Computed effects of substitutions in a minibinder directed at a BMC domain-containing protein from Clostridium

Target, BMC domain-containing protein from Clostridium (the sequence may be one domain of it): MNKSIGIIETLGYTAALIAADMMLKMAYVDIVKIETIGSGLVSTIIEGDIESVKVALEVGAEAARSSGELIGIHSIAKPLLDLKHEVL
Starting binder, a minibinder of 92 residues: SKEYEEKAIKIILILLDLLMEVAGKSKDKLRKLYSVLVKNKGELDKVISSGDMEALKKWLIEVVEKKLIDILTEEEVKIVKEGIEEVFEEYN

The structures and the binding outcomes described here were all computed; no affinity has been measured in the laboratory to support them.

The first variant carried E6→Q, a substitution in helix 1 of the binder. It is expected to be a weaker binder than the parent sequence, which was therefore retained. Glutamine is close to glutamate in size and stays polar, but it has no negative charge, and that loss may be what counted. The contacts cannot confirm this, because neither the parent sequence nor the variant was placed reliably on the target.

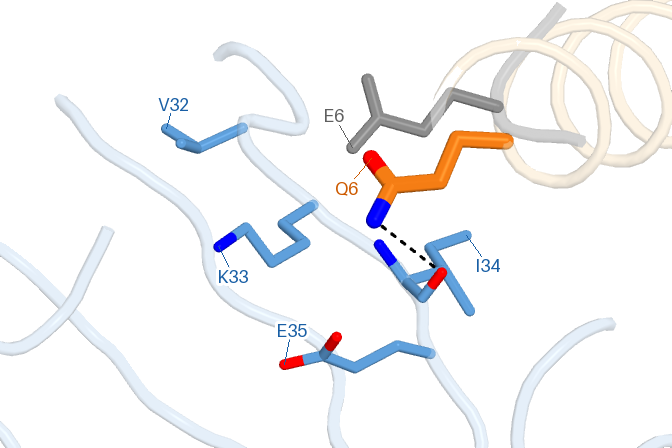
Close-up of E6→Q in the new pose with the old binder laid onto it, showing the old side chain in gray, the new one in orange and target residues V32, K33, I34 and E35 in blue. The close-ups each come from a single predicted structure, whose polar contacts are dashed; the description keeps to bonds found in a majority of the models.

Next came L13→N, also in helix 1 of the binder. This variant is expected to be a stronger binder, and it became the parent sequence. No dependable contact could be assigned to L13, whereas the side chain of N13 was modelled in a hydrogen bond to the backbone of I34, in a strand of the target. A plausible reason is that asparagine can satisfy a polar backbone group, which leucine cannot.

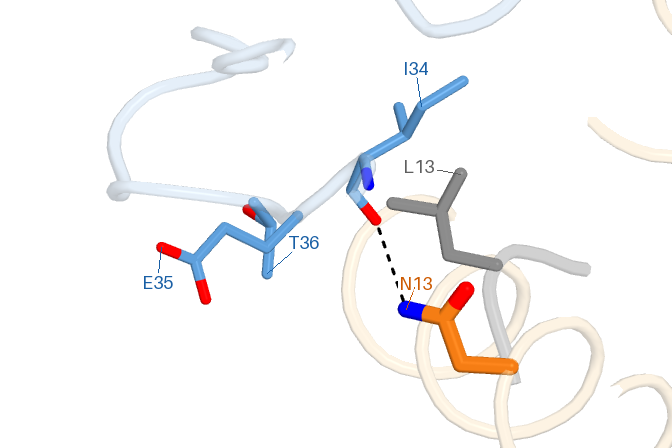
Close-up of L13→N, with target residues I34, E35 and T36 drawn.

L37→V shortened an aliphatic side chain in helix 2 of the binder. The variant is expected to be a much weaker binder, so the parent sequence stood. There, L37 lay against L17, a leucine in a helix of the target. V37 had no trustworthy placement. Valine is just as nonpolar but smaller, and it probably fills the space beside L17 less well.

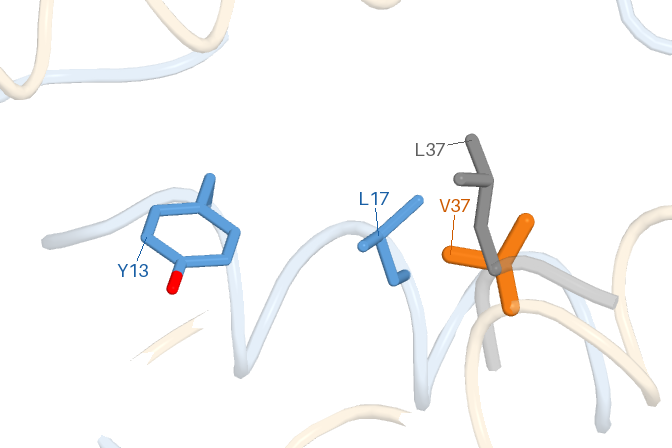
Close-up of L37→V, with target residues Y13 and L17 drawn.

Two substitutions were then combined, I9→V/K41→I, one in each of the first two binder helices. The pair is expected to be a weaker binder, and it was not carried forward. In the parent sequence, I9 touched Y13 and T36 of the target, while K41 lay along T14 and I18 on a target helix. Neither new side chain was positioned reliably. The smaller valine and the loss of a lysine could each have contributed, and the pair does not separate them.

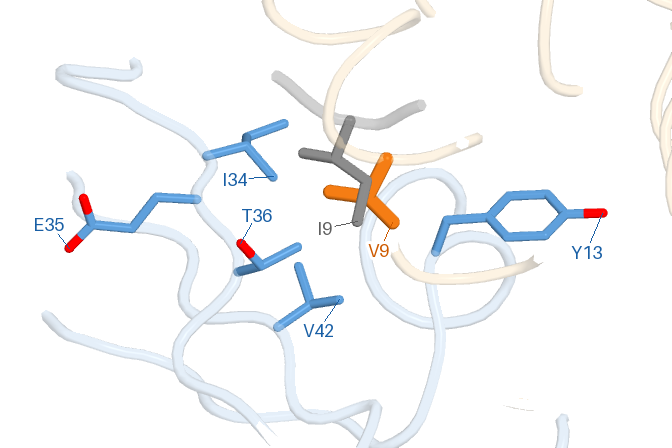
Close-up of I9→V, with target residues Y13, I34, E35, T36 and V42 drawn.

The variant I12→E/N13→D placed two acidic residues side by side in helix 1 of the binder. It is expected to be a weaker binder, and the parent sequence was kept. I12 had made nonpolar contact with the target's Y13, and N13 had held its hydrogen bond to the backbone of I34; neither contact could be confirmed in the variant. A charged glutamate is probably a poor replacement for isoleucine against an aromatic ring, although the share due to N13→D is unknown.

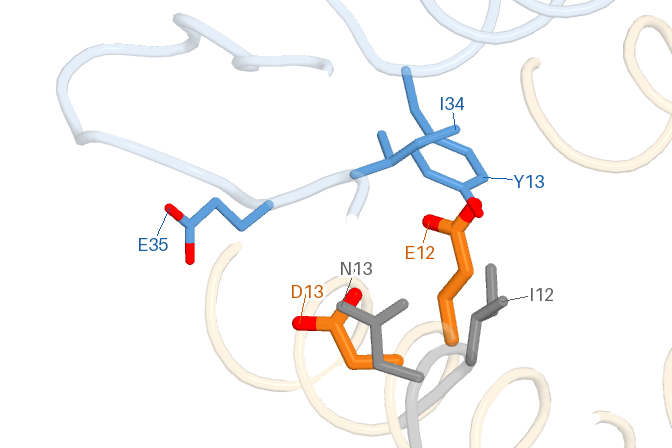
Close-up of I12→E/N13→D, the variant laid onto the earlier design's pose, with target residues Y13, I34 and E35 drawn.

E6→M returned to a position already examined, this time in the background containing N13. The variant is expected to be a much weaker binder and was set aside. E6 now had a modelled contact with T36, in a strand of the target, and M6 had none that could be relied on. Methionine is nonpolar and uncharged, so the result again fits a preference for the negative charge of glutamate.

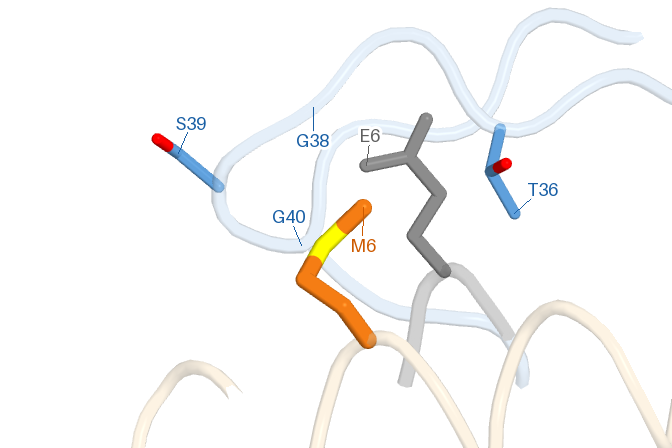
Close-up of E6→M, with target residues T36, G38, S39 and G40 drawn.

E5→Q neutralized the neighboring glutamate in helix 1 of the binder. It is expected to be a much weaker binder, leaving the parent sequence unchanged. The side chain of E5 had formed a hydrogen bond to the backbone of Y13 on the target, and no reliable contact was found for Q5. Since glutamine is also able to hydrogen-bond, the missing negative charge is the likelier reason.

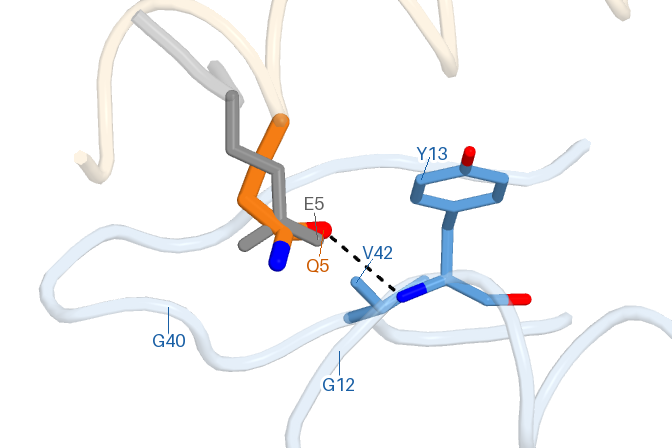
Close-up of E5→Q, with target residues G12, Y13, G40 and V42 drawn.

K27→E reversed a charge in helix 2 of the binder. The variant is expected to be a much weaker binder, and the substitution was dropped. K27 had formed a salt bridge with D30, in a strand of the target, despite sitting near another positive charge, the target's K3. E27 had no dependable pose. Glutamate cannot form that salt bridge and would be expected to repel D30.

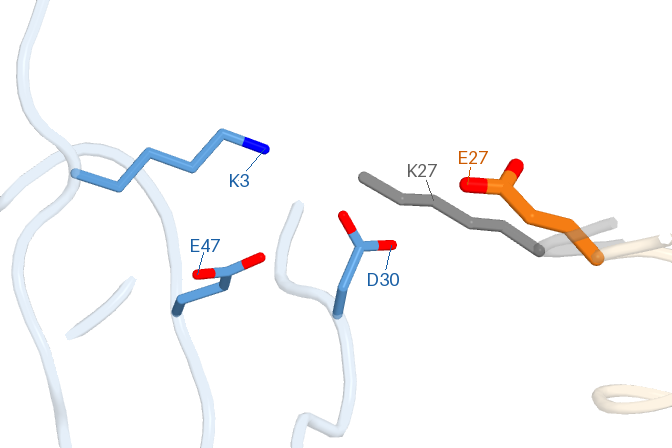
Close-up of K27→E, the variant laid onto the earlier design's pose, with target residues K3, D30 and E47 drawn.

The same position was changed again in K27→R/L44→I, with both substitutions in helix 2 of the binder. This variant is expected to be a stronger binder, and it replaced the parent sequence. R27 gave up the salt bridge with D30 but formed side-chain hydrogen bonds to the backbone of L24, A27 and V29 and lay against Y28, all on the target. I44 kept the contact L44 had made with the target's Y13 and added L17. Elsewhere on the binder, Y34 gained contact with A20, and I48 with Y13. Arginine can offer several hydrogen bonds at once, which may have helped, but the pair does not show which substitution mattered.

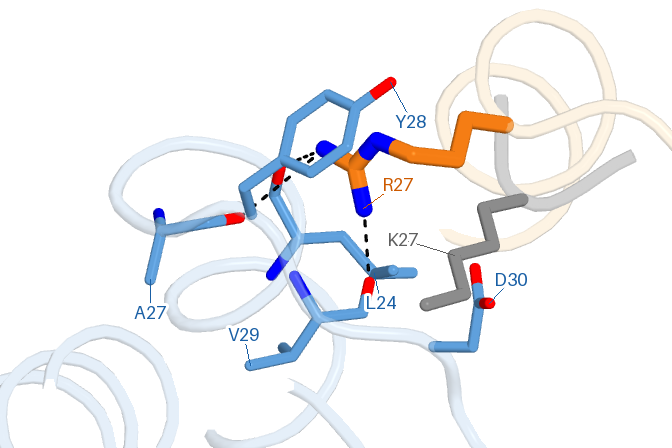
Close-up of K27→R in the new pose with the old binder laid onto it, with target residues L24, A27, Y28, V29 and D30 drawn.

I9→H/R27→F altered both helices together. The variant is expected to be a much weaker binder, so both I9 and R27 were retained. In the parent sequence, I9 rested on the target's Y13 and T36, and R27 held its hydrogen bonds along L24, A27 and V29 as well as its contact with Y28. None of this could be placed with any certainty in the variant. Phenylalanine has no side-chain group to replace those hydrogen bonds, though the polar histidine may have done harm too.

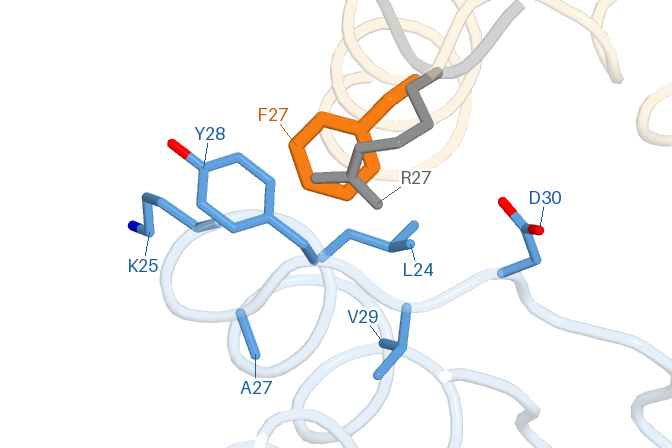
Close-up of R27→F, with target residues L24, K25, A27, Y28, V29 and D30 drawn.

L30→K exchanged a nonpolar residue for a positively charged one in helix 2 of the binder. It is expected to be a stronger binder, and it was carried forward. The local contacts do not explain this: L30 had been pressed against L24 and I31 of the target, while K30 only grazed L24. The gains lay in helix 1, where N13 added a hydrogen bond and close contact with the target's Y13, and L16 reached I34. There were losses as well, namely E6 with T36 and I44 with both Y13 and L17.

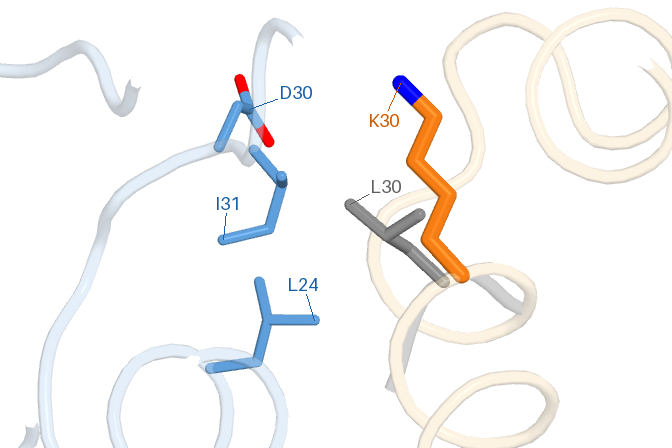
Close-up of L30→K, with target residues L24, D30 and I31 drawn.

E6→K put a positive charge where the binder had a negative one. The variant is expected to be a much weaker binder, and E6 was kept. In the updated parent sequence, the E6 side chain formed a hydrogen bond to the backbone of S39, in a loop of the target, and K6 could not be placed reliably. Reversing the charge probably did the damage, in keeping with the other replacements tried at this position.

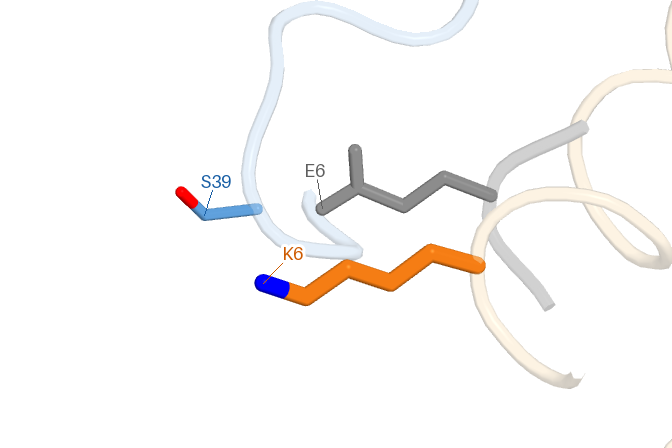
Close-up of E6→K, with target residue S39 drawn.

Y34→I removed an aromatic ring from helix 2 of the binder. It is expected to be a much weaker binder, and the parent sequence held. Y34 had spanned six target residues, L17, A20, D21, L24, I31 and I34, of which I34 of the variant reached only A20 and D21. N13 also lost its hydrogen bond to the backbone of the target's I34, and I44 its contact with T14. New contacts from L16 to Y13 and L17, and a salt bridge between K30 and the target's D30, evidently did not compensate. Isoleucine is probably too small to cover the same surface.

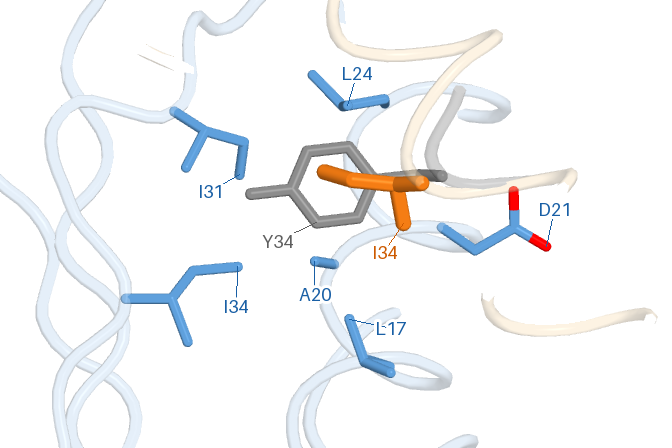
Close-up of Y34→I, with target residues L17, A20, D21, L24, I31 and I34 drawn.

N13→D/Y34→L tested leucine at the tyrosine position alongside an acidic residue in helix 1. This pair, too, is expected to be a much weaker binder and was not adopted. L34 kept only the target's A20 and D21. D13, by contrast, was well connected, with hydrogen bonds to Y13 and T36 and contact with E35 and T36, and K30 again bridged to D30. Losing the large aromatic side chain is the more likely cause, but an added negative charge near the target's E35 could also have been unfavorable.

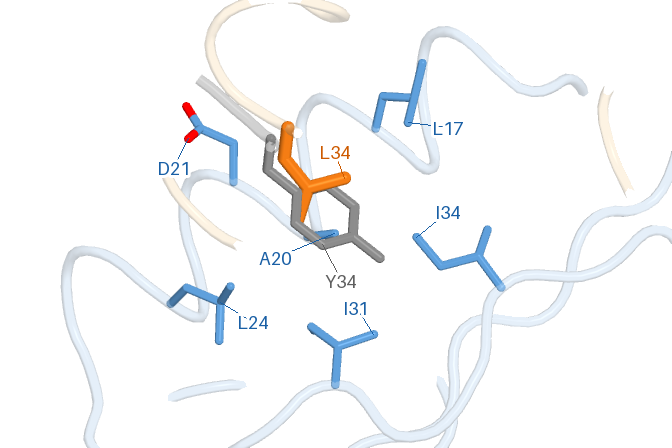
Close-up of Y34→L, with target residues L17, A20, D21, L24, I31 and I34 drawn.

E6→A cut the glutamate back to a methyl group. The variant is expected to be a much weaker binder, and E6 stayed in place. Its hydrogen bond to the backbone of the target's S39 disappeared, and A6 made no lasting contact with the target. Alanine has neither the charge nor the polar group needed to replace it.

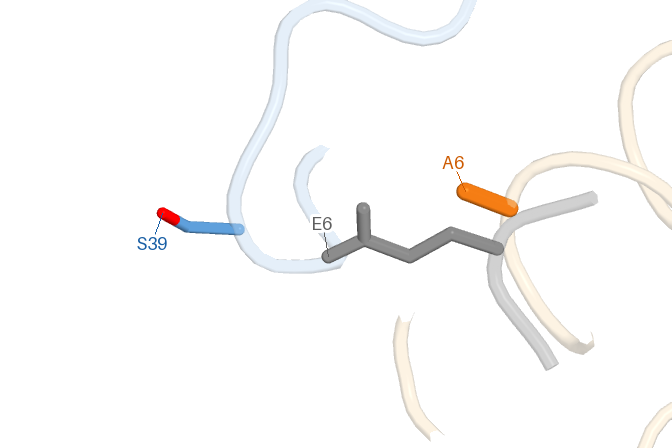
Close-up of E6→A, with target residue S39 drawn.

L16→N introduced a polar side chain further along helix 1 of the binder. It is expected to be a much weaker binder, and the parent sequence was unchanged. L16 had lain against I34 in a strand of the target, whereas N16 made only marginal contact with Y13 and I34. Asparagine is smaller and more polar than leucine, and so probably a poor match for a nonpolar isoleucine.

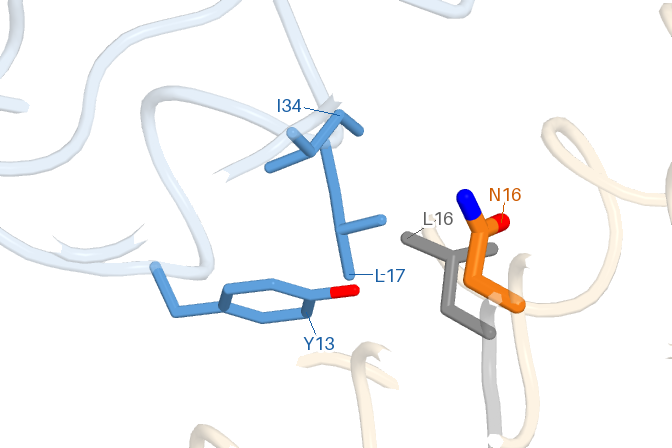
Close-up of L16→N, with target residues Y13, L17 and I34 drawn.

R31→K exchanged one positively charged residue for another in helix 2 of the binder. The variant is expected to be a stronger binder, and K31 joined the parent sequence. R31 had touched L24 and K25 of the target; K31 kept L24 and left K25. Nearby, R27 regained a salt bridge with the target's D30 but lost its contact with L24. Moving one positive charge away from another, K25, may have been favorable.

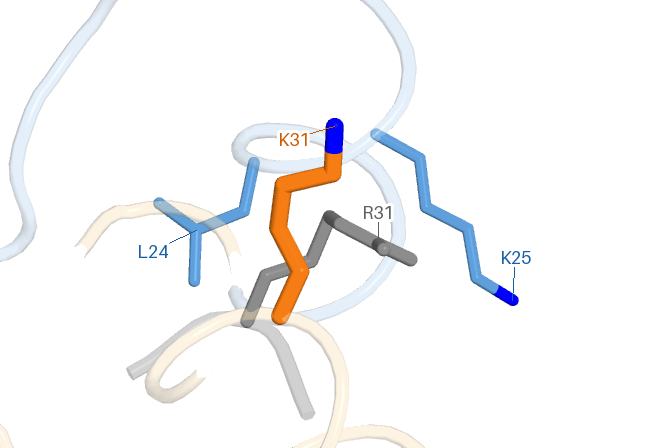
Close-up of R31→K, with target residues L24 and K25 drawn.

R27→K restored the lysine of the starting binder, now in the improved background. It is expected to be a much weaker binder, so R27 was retained. That arginine had combined hydrogen bonds to the backbone of L24, A27 and V29, contact with Y28 and a salt bridge with D30, all on the target. K27 had no reliable pose. Both residues are positive, so charge alone does not seem sufficient; arginine's greater capacity for hydrogen bonding is the probable difference.

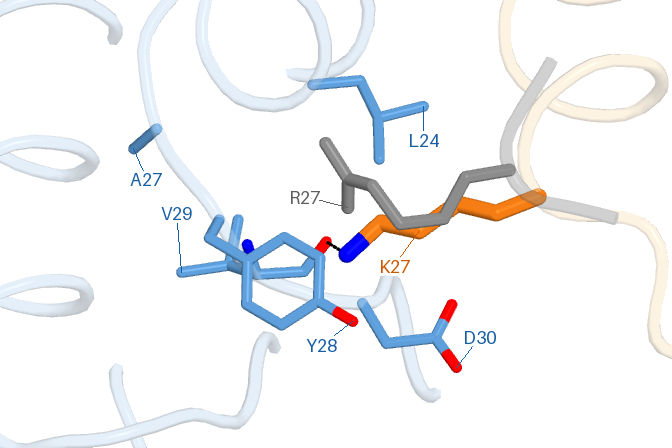
Close-up of R27→K, with target residues L24, A27, Y28, V29 and D30 drawn.

The best design overall was the variant completed by R31→K, which carries L13→N, K27→R, L30→K, R31→K and L44→I relative to the starting binder. It is expected to be a far stronger binder than that starting sequence, and its modelled interface, unlike the original one, was placed with confidence.

Best design: SKEYEEKAIKIINILLDLLMEVAGKSRDKKKKLYSVLVKNKGEIDKVISSGDMEALKKWLIEVVEKKLIDILTEEEVKIVKEGIEEVFEEYN

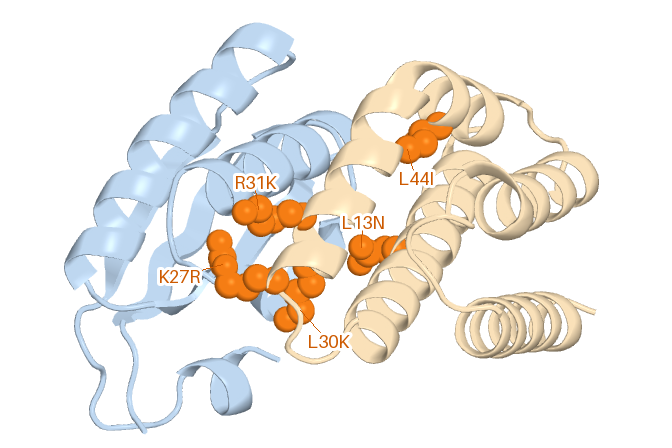
The whole final complex, with the target in pale blue, the binder in pale orange and the side chains that differ from the start shown as orange spheres.

Taken together, the predictions favor a binder that lays two helices over the target's Y13–L24 helical region and its neighboring strands, with a distinct kind of side chain at each place. Position 34 calls for a large aromatic residue: Y34 covers L17, A20, D21, L24, I31 and I34 of the target, and isoleucine alone was predicted to be much worse. Leucine fared no better, though it was tried only together with N13→D. Position 27 calls for arginine, which serves the loop around A27 to V29 and the acidic D30. Lysine and glutamate were each predicted to be much weaker there, as was phenylalanine in a pair.

In helix 1, position 16 favors a nonpolar leucine against I34, and position 13 favors asparagine over leucine, since its side chain can bond to the backbone of I34. Aspartate at position 13 was never tested alone. I9 and I12 supply nonpolar contact with Y13, and the variants that replaced them were predicted to be weaker, but always with a second substitution present. Glutamate is favored at positions 5 and 6. Every replacement tried there removed the negative charge and was predicted to be weaker, even though neither residue is among the main contacts of the best design.

Elsewhere in helix 2, lysine is favored over leucine at position 30, for reasons the contacts leave unclear, and over arginine at position 31, beside L24. Leucine is favored over valine at position 37. The contribution of K41 and the benefit of I44 remain uncertain, because each was changed only as part of a pair. D17, which bridges to K33, and V38, which rests on L17, I18 and D21, belong to the predicted interface but were never varied.

What the predictions advise against is trimming the nonpolar or aromatic residues that cover the target's helix, placing polar groups opposite I34 where leucine fits, removing the negative charges at positions 5 and 6, and putting an acidic residue opposite D30.